The target is NADH-quinone reductase from Colwelliaceae, possibly a single domain of it.

Target sequence: MDLTIKSFEGNIYLITENGAIVTGKDNNPLRFDSISEIKEYYRGNMPDRVSLEQHTPYDEMCGLQSSTEPLTLRLQW

Starting nanobody (VHH), numbered sequentially along the chain: EVQLVESGGGVVQPGGSLRLSCAASGSISSNNTMAWYRQAPGKQRELVALIDSDGASMSADSVKGRFTISRVNAKDTVYLQMNSLRPEDTALYYCYMSQTLGGRGLAYWGQGTLVTVSS

Co-folded model of the target and the binder:
């Protein structure tokens, strides 16, 4: 399973599994406050690949159409 | 409020090593994330590595195996050990911290420390 972590400013993380957003009981995206919480969520169920996408409040310094290629990171458990 | 002060930048030969430090001071939550970003001339700022207060870390594939992020919570200080440096690692390196205080998400940036890797 391919895990993508979507990182937002202010210690906000959302996750997708194979491109599908992971939601809670209320169908809202599960929010995590740290990488440690995400690691605990997958205890004993390690993903095959982990990627991180940085979601800044904008590339507000320039109006460039930037590539949003995800930064691919390997978790150290 | 939080102030971040970076140090440890400099000029180094390819294959060399540097250790960056960033000390945080001010109103710091026990649950925070510290990170290093870098920005090379003409390029977008990119995440290099991050570490949370429990020690879980991630790093960019481009630096995996060469850079190690660590922290000492008692000093509110994050480090970046950079080994096997390459010219493409030349950039302004920024310390970053995010935390939640009083239910508000907050983010802080340092002024940056310059790393130059030249042959």
């Amino acid at each position: 399973m391919d895990l993508t972590i979507k990182s937002f400013e202010g210690n906000i993380y959302l996750i997708t599994e194979n491109g599908a957003i992971v939601t809670g009981k209320d169908n809202n995206p599960l929010r995590f406050d740290s990488i440690s919480e995400i690691k605990e969520y997958y205890r004993g169920n390690m993903p095959d690949r982990v990627s991180l996408e940085q979601h800044t409040p904008y590339d507000e310094m320039c109006g460039l159409q930037s590539s949003t290629e995800p930064l691919t990171l390997r978790l150290q458990w | 409020e939080v102030q971040l002060v970076e140090s440890g930048g400099g000029v180094v030969q390819p294959g060399g090593s540097l250790r960056l430090s960033c000390a945080a001071s001010g109103s710091i939550s026990s649950n925070n994330t510290m990170a290093w970003y870098r920005q090379a001339p003409g390029k977008q700022r990119e995440l290099v590595a991050l570490i949370d207060s429990d020690g879980a870390s991630m790093s960019a594939d481009s630096v995996k195996g060469r850079f190690t992020i660590s922290r000492v919570n008692a000093k509110d200080t994050v480090y970046l050990q950079m080994n096997s440096l390459r010219p493409e690692d030349t950039a302004l390196y920024y310390c970053y911290m995010s935390q939640t205080l009083g239910g508000r998400g907050l983010a802080y940036w340092g002024q940056g420390t310059l790393v130059t890797v030249s042959s």

All structures and binding outcomes here are computational predictions, and none has been measured.

## Step 1: T33L and M58T

The starting nanobody is the first template, the best design so far against which a variant is judged. It has no reliable docked position, so neither Thr33 in CDR1 nor Met58 in CDR2 has assignable contacts. Carrying T33L and M58T, the nanobody is probably a weaker binder than the template. It still lacks a convincing pose, leaving no contacts to explain the decline, and neither replacement is kept.

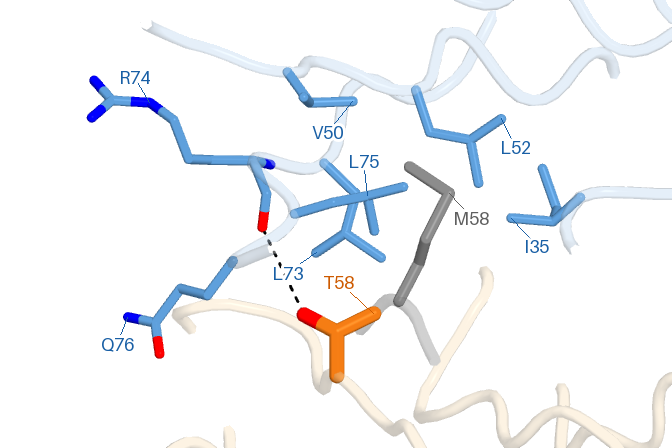
M58T near target residues including Ile35, Leu73 and Leu75, with the old side chain in gray, the new one in orange and the target's residues in blue. Each close-up shows one of several predicted models, with close polar atoms joined by dashes; the description keeps to bonds found in a majority of the models.

## Step 2: M58I and G105E

Met58 now becomes isoleucine and Gly105 in CDR3 becomes glutamate, again with no dependable contacts beforehand. Together, M58I and G105E are likely a large improvement, and the variant becomes the template.

A defined pose emerges. Ile58 rests against the target's Ile35, Leu75 and Trp77, a hydrophobic patch suited to a branched aliphatic side chain. Glu105 forms a salt bridge with target Arg31, hydrogen-bonds to the backbone of Asn11 and lies against Asn11 and Ile12, although the target's similarly charged Asp33 is close. Either replacement, or both, could account for the gain.

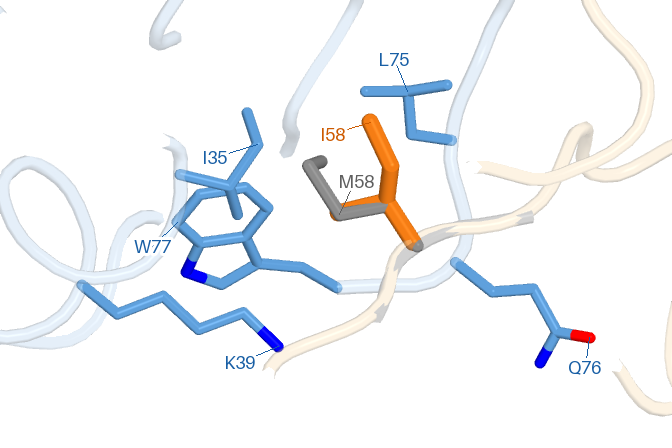
M58I beside target Ile35, Leu75 and Trp77, with the old binder overlaid on the new pose.

## Step 3: S98R

Ser98 in CDR3 sits against target Gly10 and hydrogen-bonds to Asn11. Once the S98R variant is modelled, the nanobody is predicted to bind far more loosely, so serine stays. No dependable pose remains. Serine can approach this target loop closely, whereas arginine is probably too long for the space.

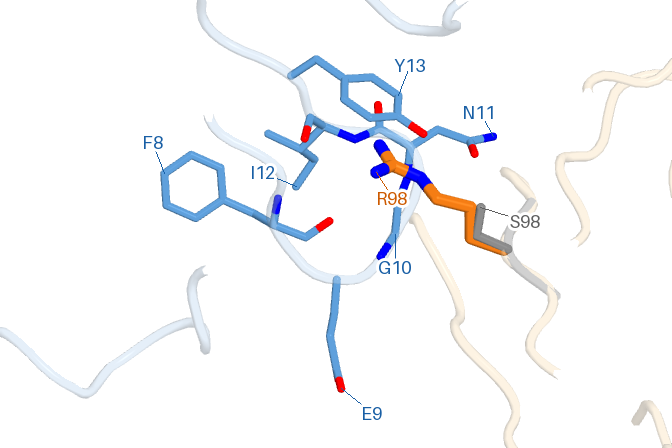
S98R overlaid on the template's pose, beside target Glu9, Gly10 and Asn11.

## Step 4: S59D

Ser59 in CDR2 makes a backbone-to-backbone hydrogen bond with target Gln76. Given S59D, the model would expect greatly diminished binding, and the template stands. The variant has no settled position on the target. A main-chain bond does not itself require serine, so that contact alone cannot explain the loss. A charged side chain may be costly where the chains run so close.

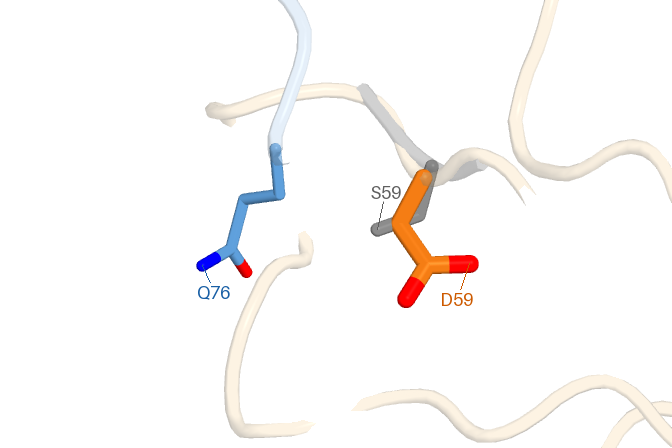
S59D overlaid on the template's pose, next to target Gln76.

## Step 5: T33I

The binder's Thr33 hydrogen-bonds to target Asn11. The T33I variant is set against the template, and its predicted binding is far inferior. It no longer docks convincingly and is dropped. Isoleucine keeps threonine's branching but lacks the hydroxyl, and probably presents a greasy surface to a polar partner. The leucine in step 1 is consistent with this, though it was not tested alone.

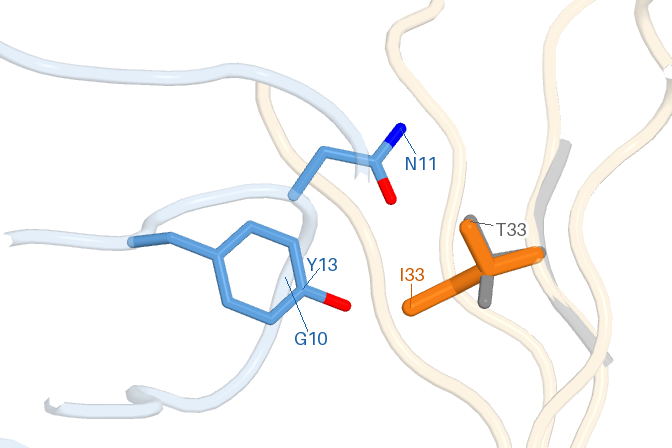
T33I overlaid on the template's pose, near target Gly10, Asn11 and Tyr13.

## Step 6: S57G and Y96E

Ser57 in CDR2 hydrogen-bonds through its backbone to target Lys39, and Tyr96 in CDR3 hydrogen-bonds to the backbone of target Gly10. Compared with the template, S57G and Y96E produce much looser predicted binding, and both are discarded. The pose becomes uncertain. Glycine may make CDR2 too flexible, while glutamate lacks tyrosine's reach and hydrogen-bond donor, but the effects cannot be separated.

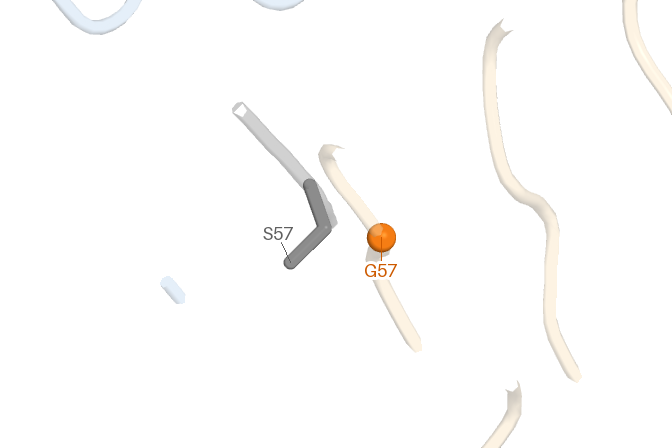
S57G, with no target residue close enough to be drawn.

## Step 7: A56T

Ala56 in CDR2 touches Ser36 on a target helix. Carrying A56T, the nanobody is probably a much stronger binder, and this variant is the new template.

Thr56 keeps the contact with Ser36 and also reaches target Lys39. Its modest extra bulk probably fills space along the helix while remaining compatible with polar neighbors. Hydrogen bonds shift elsewhere: the binder's Thr100 gains one to target Asn11 as Thr33 loses its own, and the binder's Asp52 gives up its bond to the Ser36 side chain. The gain may therefore partly reflect a resettling of the interface.

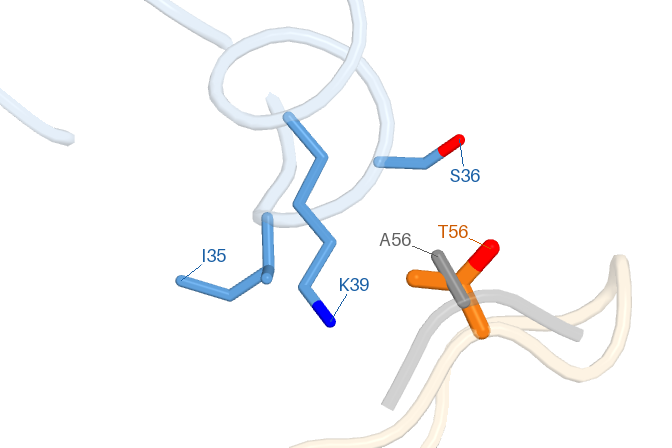
A56T beside target Ile35, Ser36 and Lys39.

## Step 8: T56A and E105N

The binder's Thr56 lies against target Ser36 and Lys39, while Glu105 pairs with Arg31 and contacts Asn11 and Ile12. Combining T56A with E105N is likely a setback, and the template is retained.

This variant still docks. Ala56 touches only Ser36, and the hydrogen-bond shifts of step 7 reverse. Asn105 lies against target Gly10 and Ile12 and hydrogen-bonds to Arg31, without the salt bridge or the bond to Asn11. The binder's Trp109 gains packing against target Glu9. Undoing A56T could be enough to explain the decline, so asparagine is not shown to be harmful.

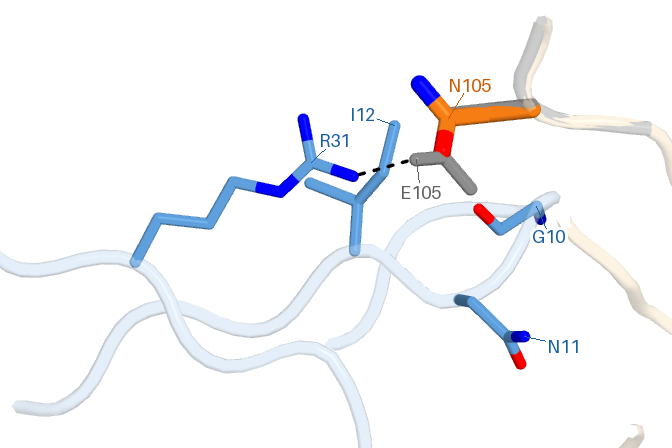
E105N among target Gly10, Asn11, Ile12 and Arg31.

## Step 9: D52T

The binder's Asp52, in CDR2, hydrogen-bonds to the backbone of target Ile35 and Ser36. With D52T in place, the nanobody is expected to bind far more loosely, so aspartate stays. No credible pose is found. Aspartate appears to cap the start of the target helix, where exposed backbone NH groups welcome a negative charge. Threonine's neutral hydroxyl is probably a poor substitute.

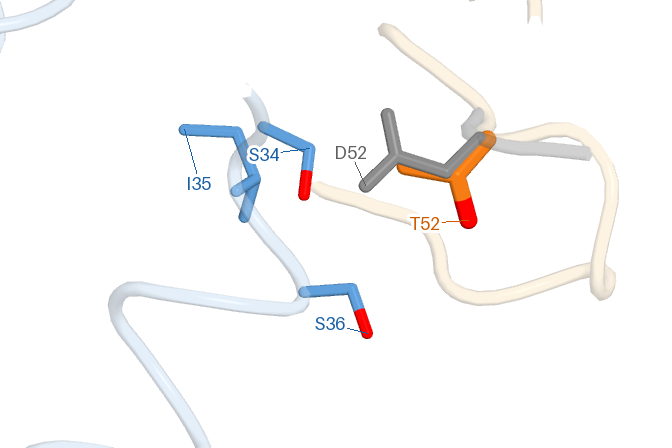
D52T overlaid on the template's pose, at target Ser34, Ile35 and Ser36.

## Step 10: I58F and Y96K

The binder's Ile58 occupies the patch formed by target Ile35, Leu75 and Trp77, and Tyr96 bonds to the backbone of target Gly10. Given I58F and Y96K, the model would expect sharply diminished binding, and neither is kept. The docking becomes unreliable. Phenylalanine's ring may fit the patch badly, or lysine may fail to reproduce tyrosine's rigidly positioned hydroxyl.

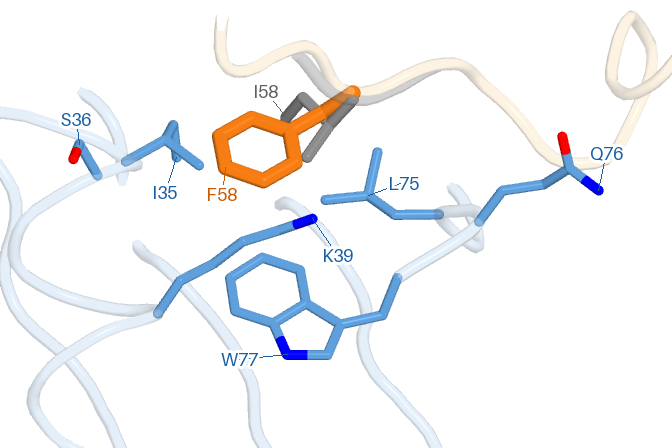
I58F overlaid on the template's pose, facing target Ile35, Leu75 and Trp77.

## Step 11: D52L

The binder's Asp52, bonded to the backbone at the start of the target helix, now becomes leucine. Set against the template, the D52L variant shows far inferior computed binding and is discarded. It has no well-defined pose. Leucine resembles aspartate in shape but cannot accept hydrogen bonds, which suggests that this site needs more than a steric fit.

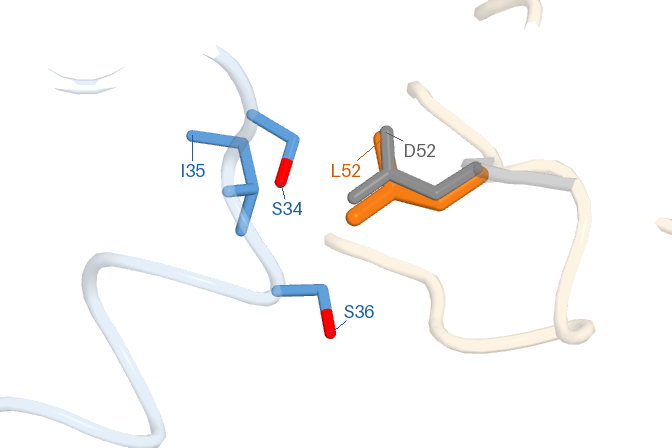
D52L overlaid on the template's pose, at target Ser34, Ile35 and Ser36.

## Step 12: I58Y

The binder's Ile58, in contact with target Ile35, Leu75 and Trp77, is replaced by tyrosine. Relative to the template, I58Y produces much looser predicted binding, so isoleucine remains. The variant cannot be placed with confidence. This single replacement suggests that a large, flat side chain suits the patch poorly, which may also apply to phenylalanine in step 10.

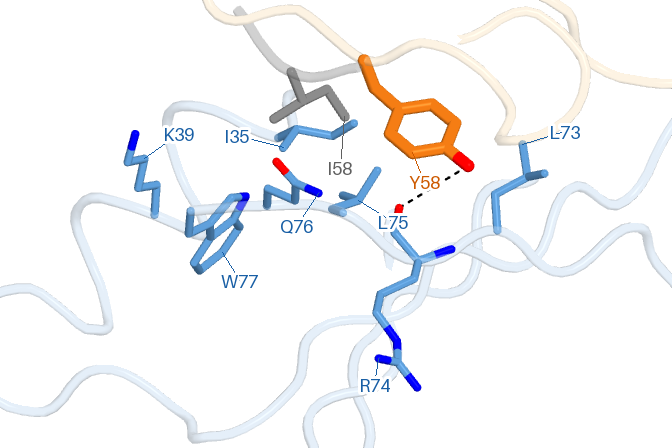
I58Y near target residues including Ile35, Leu75 and Trp77.

## Step 13: T56Q

The binder's Thr56 rests on target Ser36 and Lys39. Carrying T56Q, the nanobody is probably a much weaker binder than the template, which is kept. A trustworthy pose is lacking. Glutamine is polar too, but longer and more flexible, and it probably cannot tuck against the helix as alanine and threonine do.

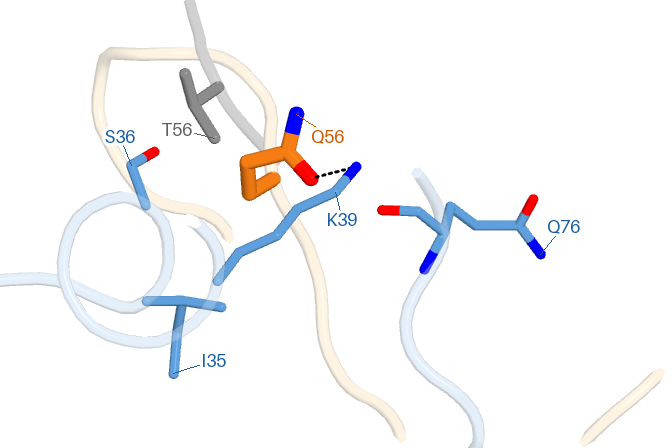
T56Q near target Ile35, Ser36, Lys39 and Gln76.

## Step 14: T56I

The same Thr56, against target Ser36 and Lys39, now becomes isoleucine. T56I is likely a major setback and is not carried forward. The nanobody again has no clear placement. Isoleucine shares threonine's branching but is larger and wholly nonpolar. Since alanine docks without a hydroxyl and polar glutamine does not, excess size is the simplest explanation.

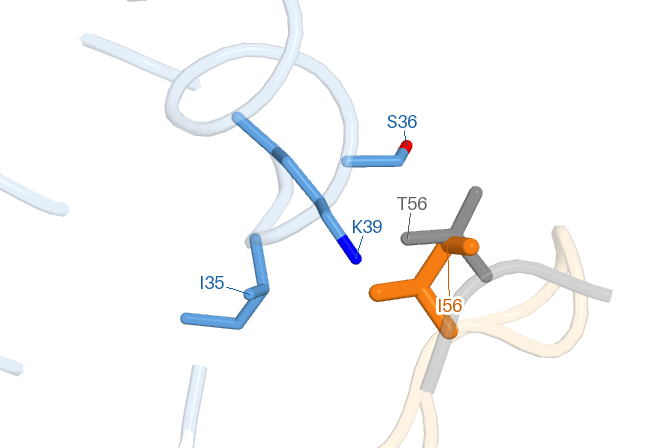
T56I beside target Ile35, Ser36 and Lys39.

## Step 15: I58Q and A107P

The binder's Ile58 covers the target's hydrophobic patch, and Ala107 in CDR3 touches target Glu9. Once I58Q and A107P are introduced, the nanobody is predicted to bind far more loosely, and the template is unchanged. No firm pose survives. Glutamine would bring a polar amide to a greasy surface, and proline could distort CDR3, so either may be responsible.

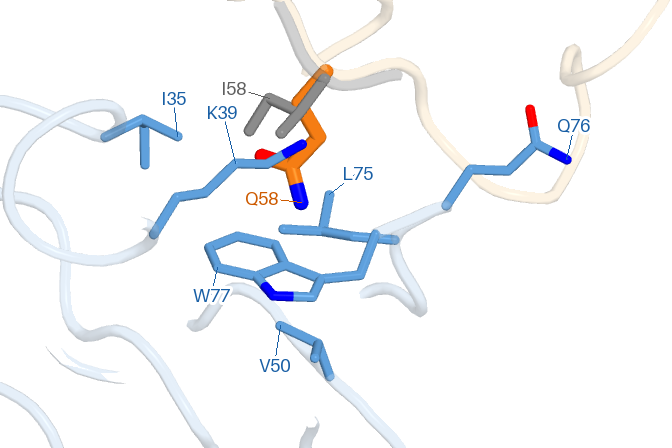
I58Q overlaid on the template's pose, facing target Ile35, Leu75 and Trp77.

## Step 16: D52W

Tryptophan takes the place of the binder's Asp52, which bonds to the backbone of target Ile35 and Ser36. Given D52W, the model would expect greatly diminished binding, and aspartate is retained. The variant finds no convincing position. Like threonine and leucine, tryptophan lacks the carboxylate that seems to cap the helix, and its bulk may add crowding.

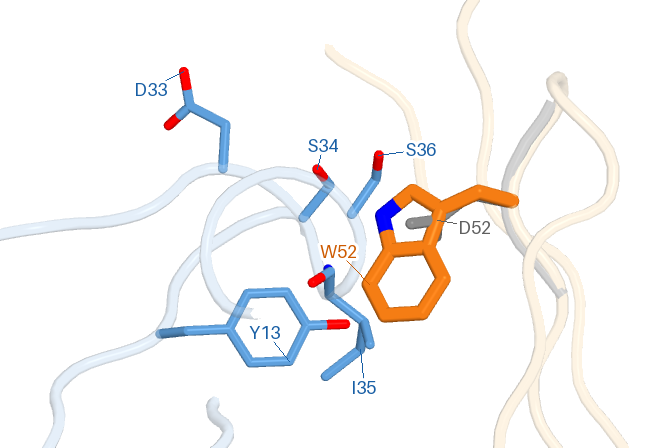
D52W overlaid on the template's pose, near target Tyr13, Ser34, Ile35 and Ser36.

## Step 17: L50K and Y96N

The binder's Leu50, in CDR2, touches target Ile35, while Tyr96 bonds to the backbone of target Gly10. Against the template, the variant with L50K and Y96N has far inferior predicted binding and is set aside. Its docking is unresolved. Lysine would put a charge beside a hydrophobic residue, and asparagine may be too short to reach Gly10, but neither is tested alone.

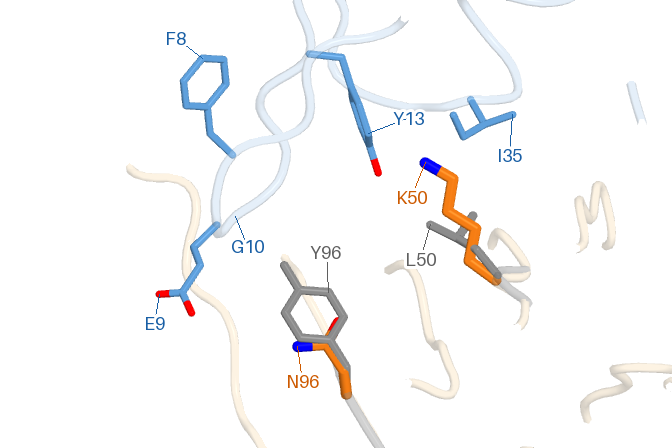
Y96N and L50K overlaid on the template's pose, near target Glu9, Gly10, Tyr13 and Ile35.

## Step 18: D52F and T56A

Both replacements face the target helix, where the binder's Asp52 bonds to the backbone of Ile35 and Ser36 and Thr56 touches Ser36 and Lys39. Compared with the template, D52F and T56A produce much looser predicted binding, and neither is adopted. No reliable pose results. The step 2 design docks with Ala56 and differs from this variant only at position 52, so the lost pose points to phenylalanine, probably because it cannot cap the helix.

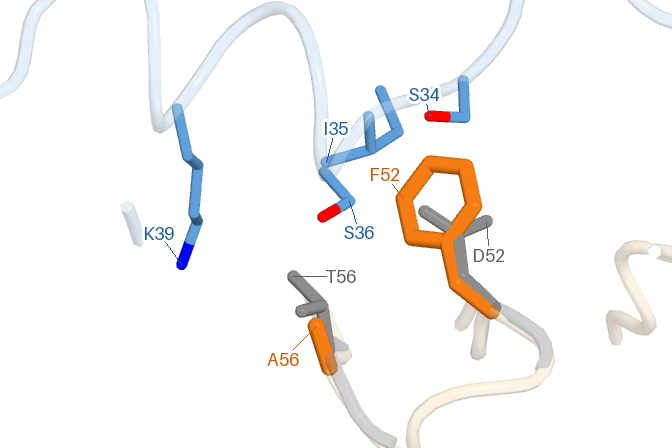
D52F and T56A overlaid on the template's pose, beside target Ser34, Ile35, Ser36 and Lys39.

## The resulting design and what the target favors

The best design is the template from step 7, carrying A56T, M58I and G105E. It is predicted to bind far better than the starting nanobody, with moderate confidence in the modelled interface.

Final sequence: EVQLVESGGGVVQPGGSLRLSCAASGSISSNNTMAWYRQAPGKQRELVALIDSDGTSISADSVKGRFTISRVNAKDTVYLQMNSLRPEDTALYYCYMSQTLGGRELAYWGQGTLVTVSS

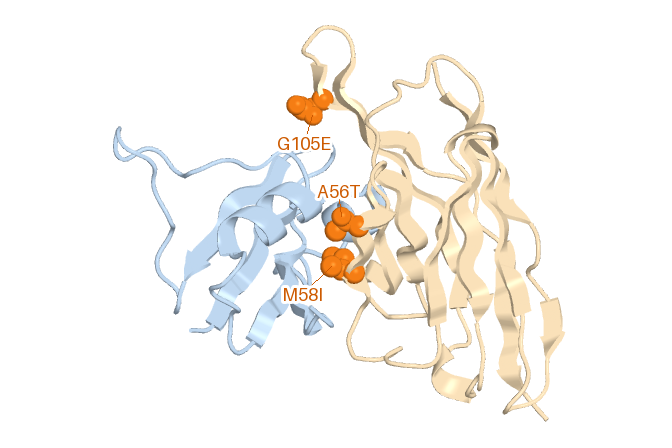
The final complex, with the target in pale blue, the binder in pale orange and the side chains that differ from the start as orange spheres.

In CDR2, the predictions favor aspartate at binder position 52 to meet the backbone of target Ile35 and Ser36, a compact threonine at 56 against Ser36 and Lys39, and isoleucine at 58 on the patch of Ile35, Leu75 and Trp77. The binder's Leu50 adds packing against target Ile35, and Ser59 pairs with target Gln76.

In CDR3, they favor hydroxyl-bearing Tyr96, Ser98 and Thr100 along the target's Gly10 and Asn11, with Glu105 reaching target Arg31. Of these, only Ser98 is tested in isolation. Framework residues extend the interface, including the binder's Arg45 and Leu47 at target Gln54, Asp61 at target Arg74, and Trp109 at target Glu9 and Tyr58, but none is varied.

The predictions argue against removing the carboxylate at binder position 52, going larger than threonine at 56, or placing an aromatic ring at 58. They also disfavor isoleucine at 33, aspartate at 59 and arginine at 98. Overall, they favor compact side chains, with hydrogen-bonding groups facing the target's loop and the start of its helix, and aliphatic ones on its hydrophobic patch.